Substitutions in an antibody Fv modelled against the nitrite reductase small subunit

The target is the nitrite reductase (NAD(P)H) small subunit from Lactobacillaceae.

Target sequence: MAKEVFICNVDDLATRLGFKVINGDETVGIFKLSNGEIYAIGNECPGCGFPLTDGIVCEDTVYCALHDEQVDLKTGKELTDETGTHQVKTYPVSIKDNKVYLTI

Starting Fv, with heavy chain (HC) and light chain (LC) each numbered sequentially: VH: QVQLQQSGPEDVKPGASVKISCKASGYPERHKLGSTNWVKQSPGKGLEWLAHILQGLLKNYNPSLKSRATLTVDKSSSTVYLELRSLTSEDSSVYYCARNGGELRGTILDYWGQGTTVTVSS VL: DIVMTQTPSSLPVSLGDQASISCRSSQSLLNSKGFNFLEWYLQKPGQSPKLLIYKASNRASGVPDRFSGSGSGTDFTLKISRVEAEDLGIYYCFQVSVFQRTFGAGTKLELK

Modelled complex:
């Protein structure tokens, strides 16, 4: 059963850099865009497994530091994937009173 | 087509600094810098990965550089610079820039510059 | 860091011979996604290195099919089915499975 979980305050998030959350065996990356929008995706690079939170955000895309794989933060799809099948899970994010919540 | 053009050879004294450039052309977007890597090749020796800069922002260095290196970028010219400080004779090498051109996913060094020879002599 | 061991250090051949170069890593290069992050490069005299093989077995664009890569985990092989003069030079394996990427010491393919 999915639950909404408090993660951090909005102001704890830096733009361009990811914020890693560990939930059991899962690792989730939370990313704040320059426009203030916040997205959460699975943190394991779909191409190589390297943590996406060690990479950098440019516009709507996180760039994996290991091989420059590009993952769309809104959809979780790897834009650099020739097969069109590489994707990470997306997690609903809600903001209440300047607090970030994940549905996991 | 993607090309990487490096600055010319440098002949310097011990203790000096050099700044090597790597200009990318043939990319569709002028502000897209990719992941530019630097590789050293000493005379009679193999290749050593030195550093990379991702999207002109995220910089990472091989500890072997002992904090003597700085990566910078000029986005308007799609040029990445490697500055090496406090040079010794051990820094005499050919320095290559190399990067992912975006065509071969999951690789990092599918395009290479021509190399820049740095000679440190007293 | 991951140590890459290439053998042999020098490989004398005649043109038309089959050649085989070995690369062994100190840690597995196979990731959770099923890819082996091992690359092969050729550096001809006076030239920059050129990518031949990526993800252990995929030929880069423009690389002749006489080149093949194989192996998984810690043991990798580059084979050239029929050596041509343009294949002479130094071959390097290169691991890109972790952030601190490392090259092997190289294998010089040269005429007998």
């Amino acid at each position: 059963m999915a639950k909404e979980v408090f993660i951090c305050n909005v102001d704890d998030l830096a733009t361009r850099l990811g914020f890693k959350v560990i939930n059991g065996d899962e690792t989730v990356g939370i990313f704040k865009l320059s426009n203030g929008e916040i997205y959460a995706i699975g943190n394991e690079c779909p191409g190589c497994g390297f943590p996406l939170t060690d990479g950098i955000v440019c516009e709507d895309t996180v760039y994996c530091a290991l091989h420059d794989e590009q993952v769309d933060l809104k959809t979780g799809k790897e834009l650099t994937d020739e097969t069109g099948t590489h994707q990470v899970k997306t997690y609903p994010v809600s903001i209440k009173d300047n607090k970030v919540y994940l549905t996991i | 087509q993607v090309q990487l053009q490096q600055s010319g050879p440098e002949d310097v004294k011990p203790g000096a600094s050099v700044k090597i450039s790597c200009k990318a052309s043939g990319y569709p977007e002028r502000h897209k810098l990719g992941s530019t890597n630097w590789v050293k090749q000493s005379p009679g020796k193999g290749l050593e990965w030195l550093a990379h800069i991702l999207q002109g922002l995220l910089k990472n260095y091989n500890p072997s550089l002992k904090s003597r290196a700085t990566l910078t970028v000029d986005k308007s010219s799609s040029t990445v610079y490697l500055e090496l400080r406090s040079l010794t004779s051990e820094d005499s090498s050919v320095y290559y820039c190399a990067r992912n051109g975006g065509e071969l996913r999951g690789t990092i060094l599918d395009y290479w510059g021509q190399g820049t020879t740095v000679t440190v002599s007293s | 860091d991951i140590v890459m061991t290439q053998t042999p250090s020098s490989l004398p051949v005649s043109l038309g011979d089959q050649a085989s170069i070995s690369c062994r890593s100190s840690q597995s290069l196979l990731n959770s996604k099923g890819f082996n992050f091992l690359e092969w490069y050729l550096q001809k005299p006076g030239q920059s290195p050129k990518l031949l093989i990526y993800k252990a077995s995929n030929r880069a664009s423009g690389v002749p099919d006489r080149f093949s890569g194989s192996g998984s985990g810690t043991d990798f092989t580059l084979k050239i089915s029929r050596v041509e003069a343009e294949d002479l030079g130094i071959y390097y394996c290169f691991q890109v499975s972790v952030f601190q990427r490392t090259f092997g010491a190289g294998t010089k393919l040269e005429l007998k």

All structures and binding effects described here are computed predictions, not experimental measurements.

The first candidate is LC N31F + LC F99R. In the starting sequence, LC N31 hydrogen-bonds to the backbone of target C48, and LC F99 rests against target F50 (residues without a chain prefix belong to the target). The change seems to hurt predicted binding. LC F31 contacts F50 and L66, and LC R99 bonds to the D54 backbone, but the C48 bond and the salt bridge from LC K33 to E44 disappear. The new contacts probably do not repay these polar losses.

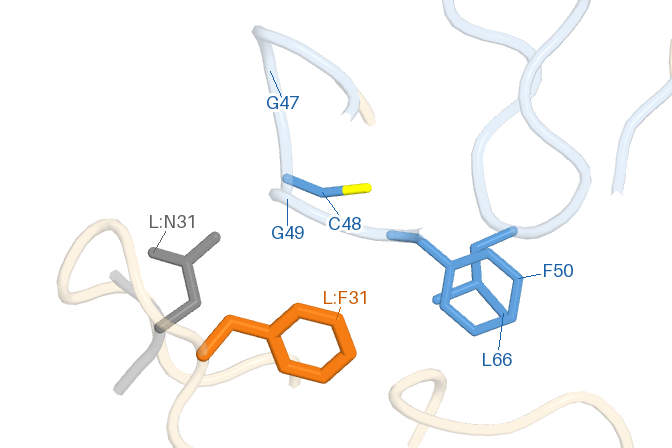
LC N31F near target C48, F50 and L66, with the old side chain in gray, the new one in orange and target residues in blue. Here and below, any dashes link polar atoms that lie close in one sampled model; only those that persist from model to model count as bonds in the text.

In HC Q55M + LC V98T, the original glutamine lies against I56, C58 and Y63, while the valine only grazes L66. This variant brings no predicted gain or loss. Both replacements keep the same partners, which may explain the tie, and the parent sequence stands.

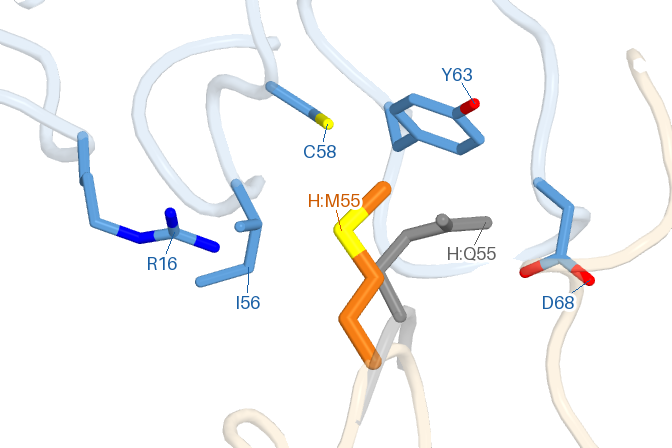
HC Q55M beside target I56, C58 and Y63.

HC L54D + LC F37Y alters a leucine contacting I56, Y63, A65 and D68, and a phenylalanine contacting C48 and H67. The binder's modelled hold on the target is far weaker. LC Y37 adds a bond to the G47 backbone, but HC D54 retains only a marginal contact with I56. A short, charged side chain likely suits this largely nonpolar patch poorly.

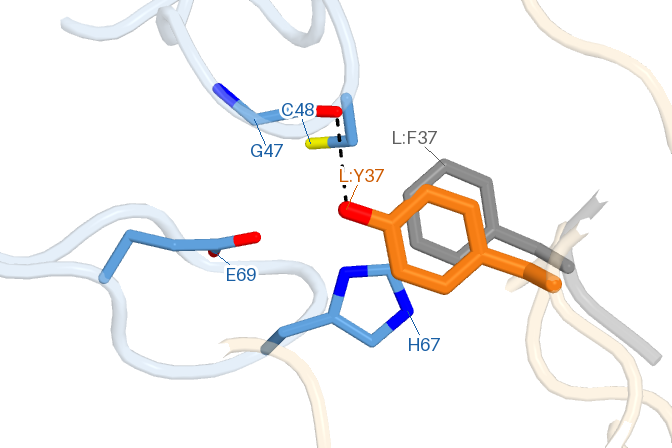
LC F37Y beside target G47, C48 and H67.

HC G34K + HC S35K replaces two CDR-H1 residues, a glycine that brushes D68 and a serine that sits against it. Our calculations indicate that the pair disfavors complex formation. HC K34 forms a salt bridge with D68 and HC K35 bonds to the A65 and L66 backbone, while HC L57 loses R16. The cost of confining two flexible, charged side chains may outweigh their new bonds.

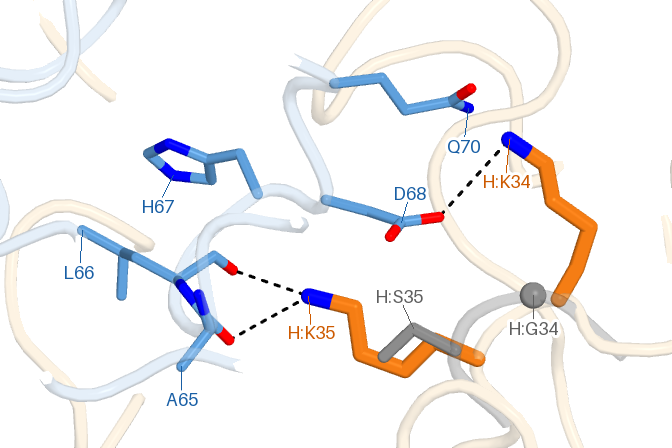
HC G34K + HC S35K near target A65, L66 and D68.

LC V96Y + LC R101Q changes CDR-L3, where the valine contacts H67 and bonds to it through its own backbone, and the arginine bonds to the A65 and L66 backbone. The predicted binding verdict is a decline. LC Y96 preserves the H67 interactions, whereas LC Q101 hardly reaches L66. Losing the arginine's hydrogen bonds is a plausible cause.

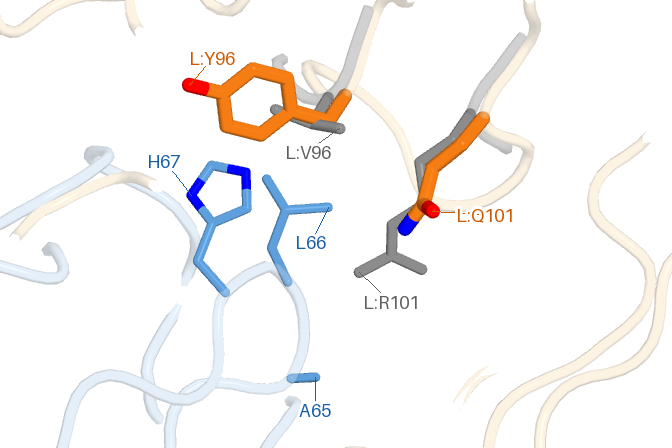
LC V96Y + LC R101Q near target A65, L66 and H67.

The next candidate is HC G106T + LC K33E + LC F99V. The glycine skims H67, the lysine pairs with E44 and lies along P46, C48 and G49, and the phenylalanine meets F50. The combination seems to weaken modelled binding. HC T106 remains peripheral and LC V99 keeps F50, but LC E33 gives up the loop contacts and places a negative charge near E44, suggesting repulsion.

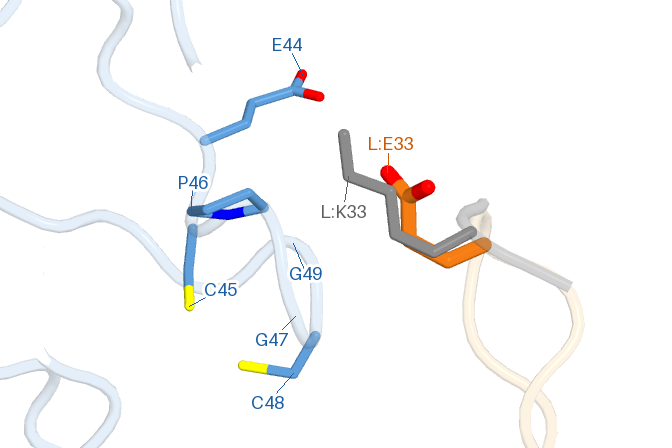
LC K33E beside target E44, P46, C48 and G49.

HC Q55M + LC V96L revisits the glutamine on I56, C58 and Y63 and the valine on H67. This variant is predicted to bind better and becomes the parent sequence. Both positions keep their partners, HC S35 now hydrogen-bonds to D68, and HC L58 gains A65. The earlier tie also had the methionine and the D68 bonds, so a closer fit of leucine against H67 is possible, although neither substitution is tested alone.

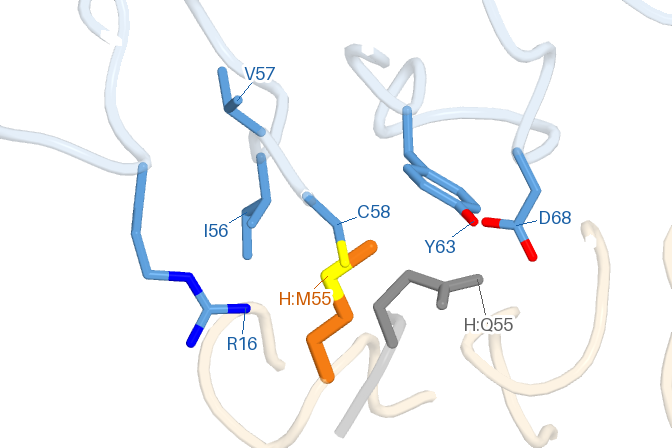
HC Q55M among target I56, C58 and Y63.

In HC S35G + LC F99T, the parent serine bonds to D68 through both side chain and backbone, and the phenylalanine covers F50, A65 and L66. The binder's computed hold is essentially unchanged, and the pair is not retained. HC G35 keeps the backbone bond, and LC T99 touches only F50. A new bond from HC H52 to D68 may compensate.

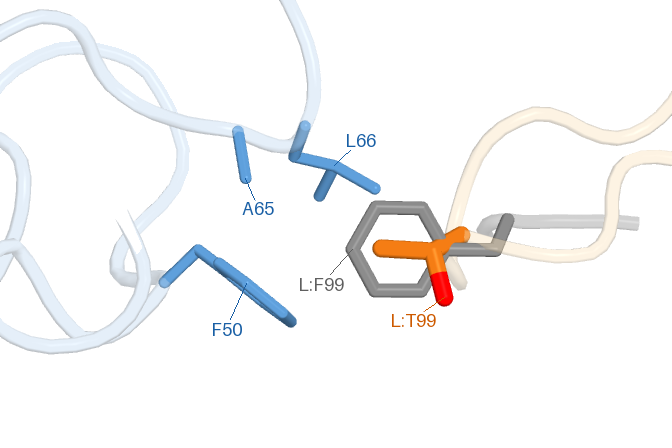
LC F99T near target F50, A65 and L66.

HC L58Q + HC T107V replaces a leucine resting on I56 and A65 and a threonine at the fringe of H67. Our calculations indicate less favorable complex formation. HC Q58 bonds to the D54 backbone instead, and HC V107 has no stable partner. The hydrogen bond is probably a poor trade for nonpolar packing.

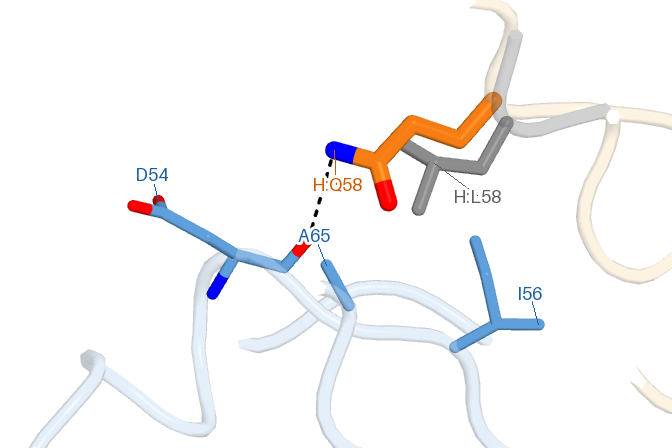
HC L58Q near target D54, I56 and A65.

HC L33Y + LC S32D involves a leucine contacting C58 and a serine that just reaches G49. The computed verdict on binding is steady, so the parent sequence stays. HC Y33 adds Y63 and LC D32 makes no lasting contact, while HC R105 exchanges a salt bridge with D81 for contact with H86. These small shifts may cancel.

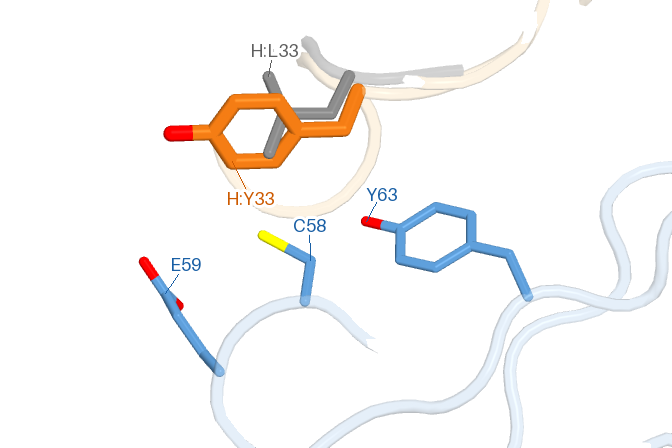
HC L33Y beside target C58 and Y63.

In HC L57I + LC N31R + LC F35Y, the leucine lies on R16 and I56, the asparagine contacts C48 and bonds to its backbone, and the phenylalanine grazes G47 and H86. The change seems to help predicted binding, and all three substitutions are carried forward. HC I57 keeps both partners, LC R31 preserves the C48 bond while extending to L66, and LC Y35 contacts and hydrogen-bonds to H86. Adding contacts while keeping the C48 bond likely helps, though the contributions cannot be separated.

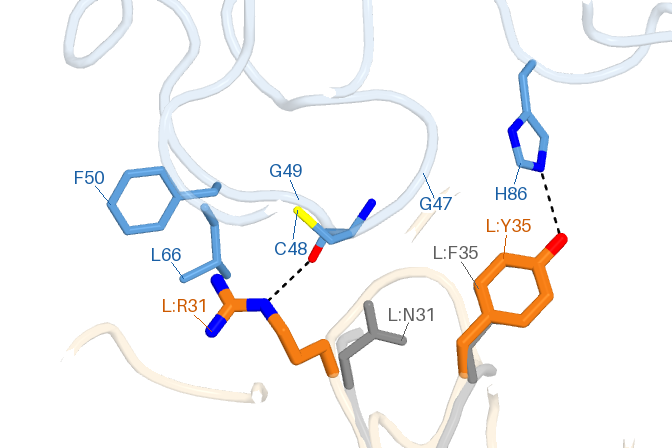
LC N31R + LC F35Y near target C48, L66 and H86.

HC L54E + LC R101K alters the leucine on I56 and Y63 and the arginine bonded to the L66 backbone. This variant is expected to bind far worse and is dropped. HC E54 abandons the nonpolar contacts and sits near the like-charged D68, and LC K101 loses the backbone bond. Both may contribute, and a positive charge alone appears unable to reproduce the arginine's bonding.

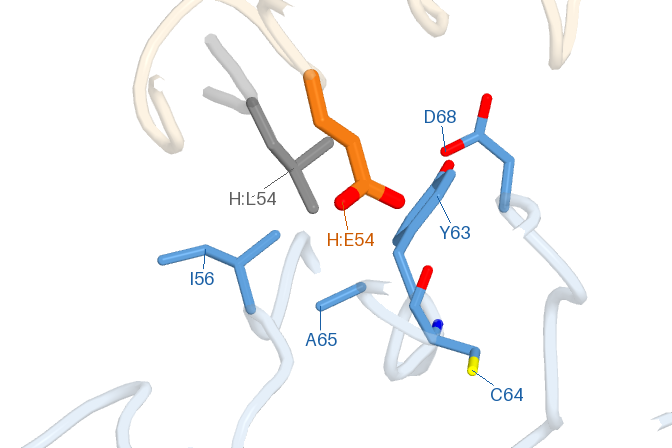
HC L54E near target I56, Y63 and D68.

HC S35Y + LC K33R replaces the serine bonded to D68 and the lysine that pairs with E44 and runs along P46 to G49. The modelled hold on the target is about the same, and neither is kept. HC Y35 contacts D68 and bonds to the A65 and L66 backbone, while LC R33 trades the salt bridge for bonds to the E44 and C45 backbone. The new bonds seem merely to offset the old.

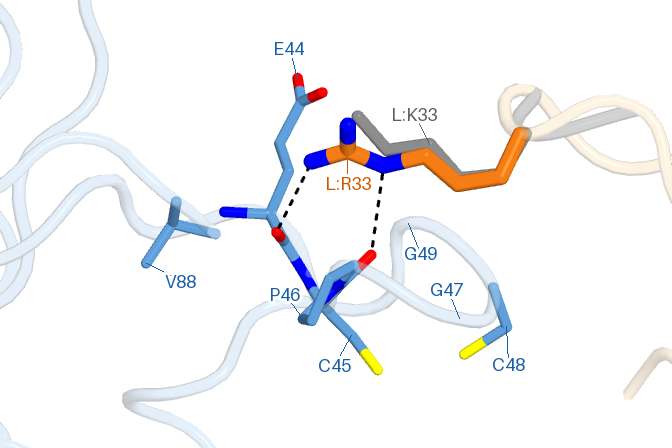
LC K33R beside target E44, C45 and P46.

HC L33G + HC L54Y + LC L96Q changes three leucines, which contact C58, the I56 and Y63 pair, and H67, respectively. Our calculations indicate that complex formation is disfavored. HC G33 loses C58, HC Y54 spreads over G55, I56, Y63 and A65 and bonds to the Y63 backbone, and LC Q96 keeps the H67 interactions. The lost leucine packing may matter, but the contacts do not identify a single cause.

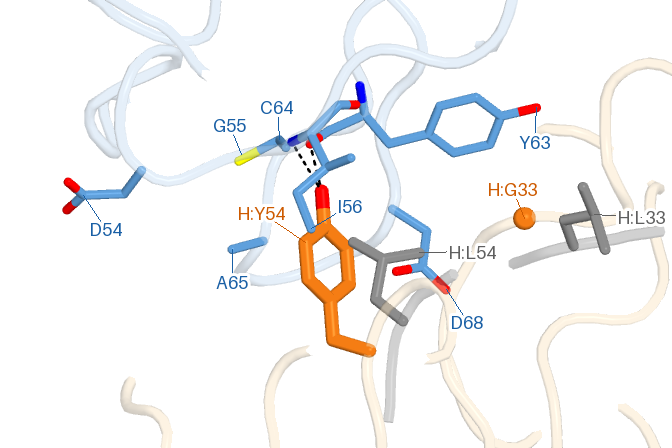
HC L33G + HC L54Y near target G55, I56, Y63 and A65.

In HC G34D + HC I108F, the glycine brushes D68 and the CDR-H3 isoleucine rests on H67. The predicted binding verdict is an improvement, making this the parent sequence. HC F108 spans H67 and D68, while HC D34 has no stable target contact. HC K32 gains a salt bridge with E59, and HC L33 and HC H52 engage D68, although several other CDR-H1 bonds are lost. Broader aromatic packing and a rearranged CDR-H1 could both contribute.

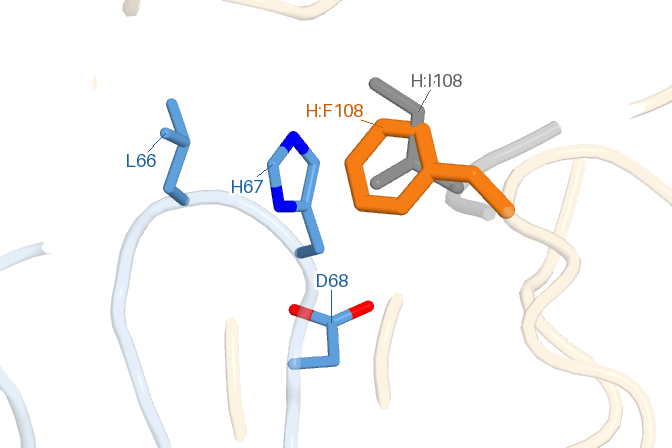
HC I108F beside target H67 and D68.

HC S35G + HC L104T + HC F108L replaces the serine bonded to D68, a leucine on T80 and E82, and the phenylalanine on H67 and D68. The change seems to hurt computed binding and is not kept. HC G35 loses its bond, HC T104 disengages and the E59 salt bridge disappears, while HC L108 keeps both partners. Since HC S35G appeared in an earlier tie, reduced CDR-H3 packing may be the larger cost.

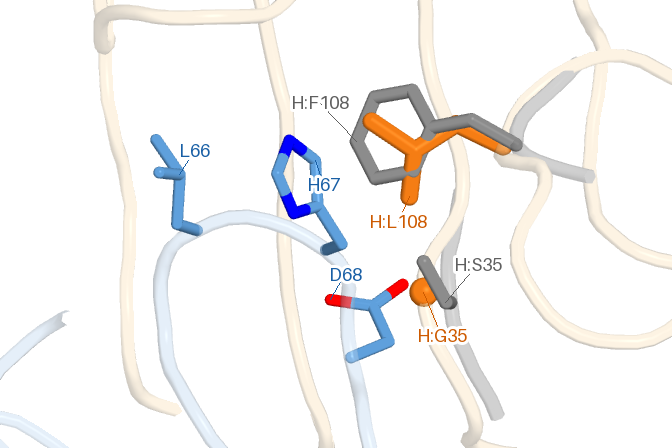
HC S35G + HC F108L near target H67 and D68.

The best design overall carries HC G34D + HC Q55M + HC L57I + HC I108F + LC N31R + LC F35Y + LC V96L. It is predicted to bind far better than the starting Fv, with a confidently modelled interface.

Final sequence: VH: QVQLQQSGPEDVKPGASVKISCKASGYPERHKLDSTNWVKQSPGKGLEWLAHILMGILKNYNPSLKSRATLTVDKSSSTVYLELRSLTSEDSSVYYCARNGGELRGTFLDYWGQGTTVTVSS VL: DIVMTQTPSSLPVSLGDQASISCRSSQSLLRSKGYNFLEWYLQKPGQSPKLLIYKASNRASGVPDRFSGSGSGTDFTLKISRVEAEDLGIYYCFQLSVFQRTFGAGTKLELK

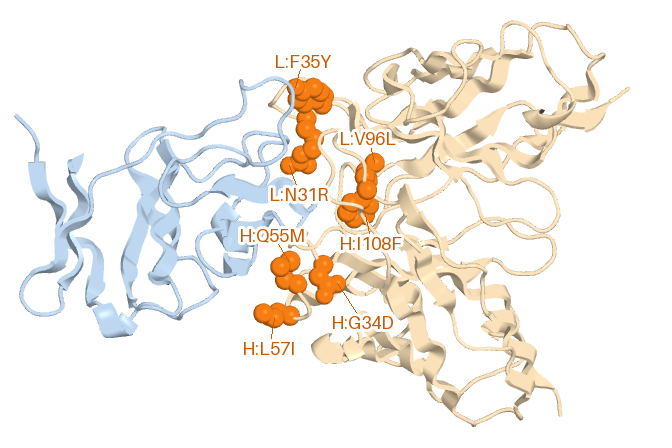
The final complex, with the target in pale blue, the binder in pale orange and side chains that differ from the start as orange spheres.

The predictions favor nonpolar side chains at HC 54, 55, 57 and 58 over the target patch formed by I56, C58, Y63 and A65, although glutamine also serves at HC 55. Around H67 and D68, they favor packing from HC F108, LC L96 and LC F37, with hydrogen bonds to D68 from HC S35, HC H52 and HC N100. Exposed target backbone suits arginine, at LC 31 for C48 and LC 101 for A65 and L66. At the edges, the favored design has a basic residue at LC 33 near E44, HC K32 paired with E59, LC Y35 on H86 and HC L104 on T80 and E82.

The predictions most strongly disfavor candidates with an acid at HC 54. They also argue against an acid at LC 33, replacement of LC R101, a polar residue at HC 58 and paired lysines at HC 34 and 35. Because all substitutions are made in combination, these preferences for individual positions remain inferences.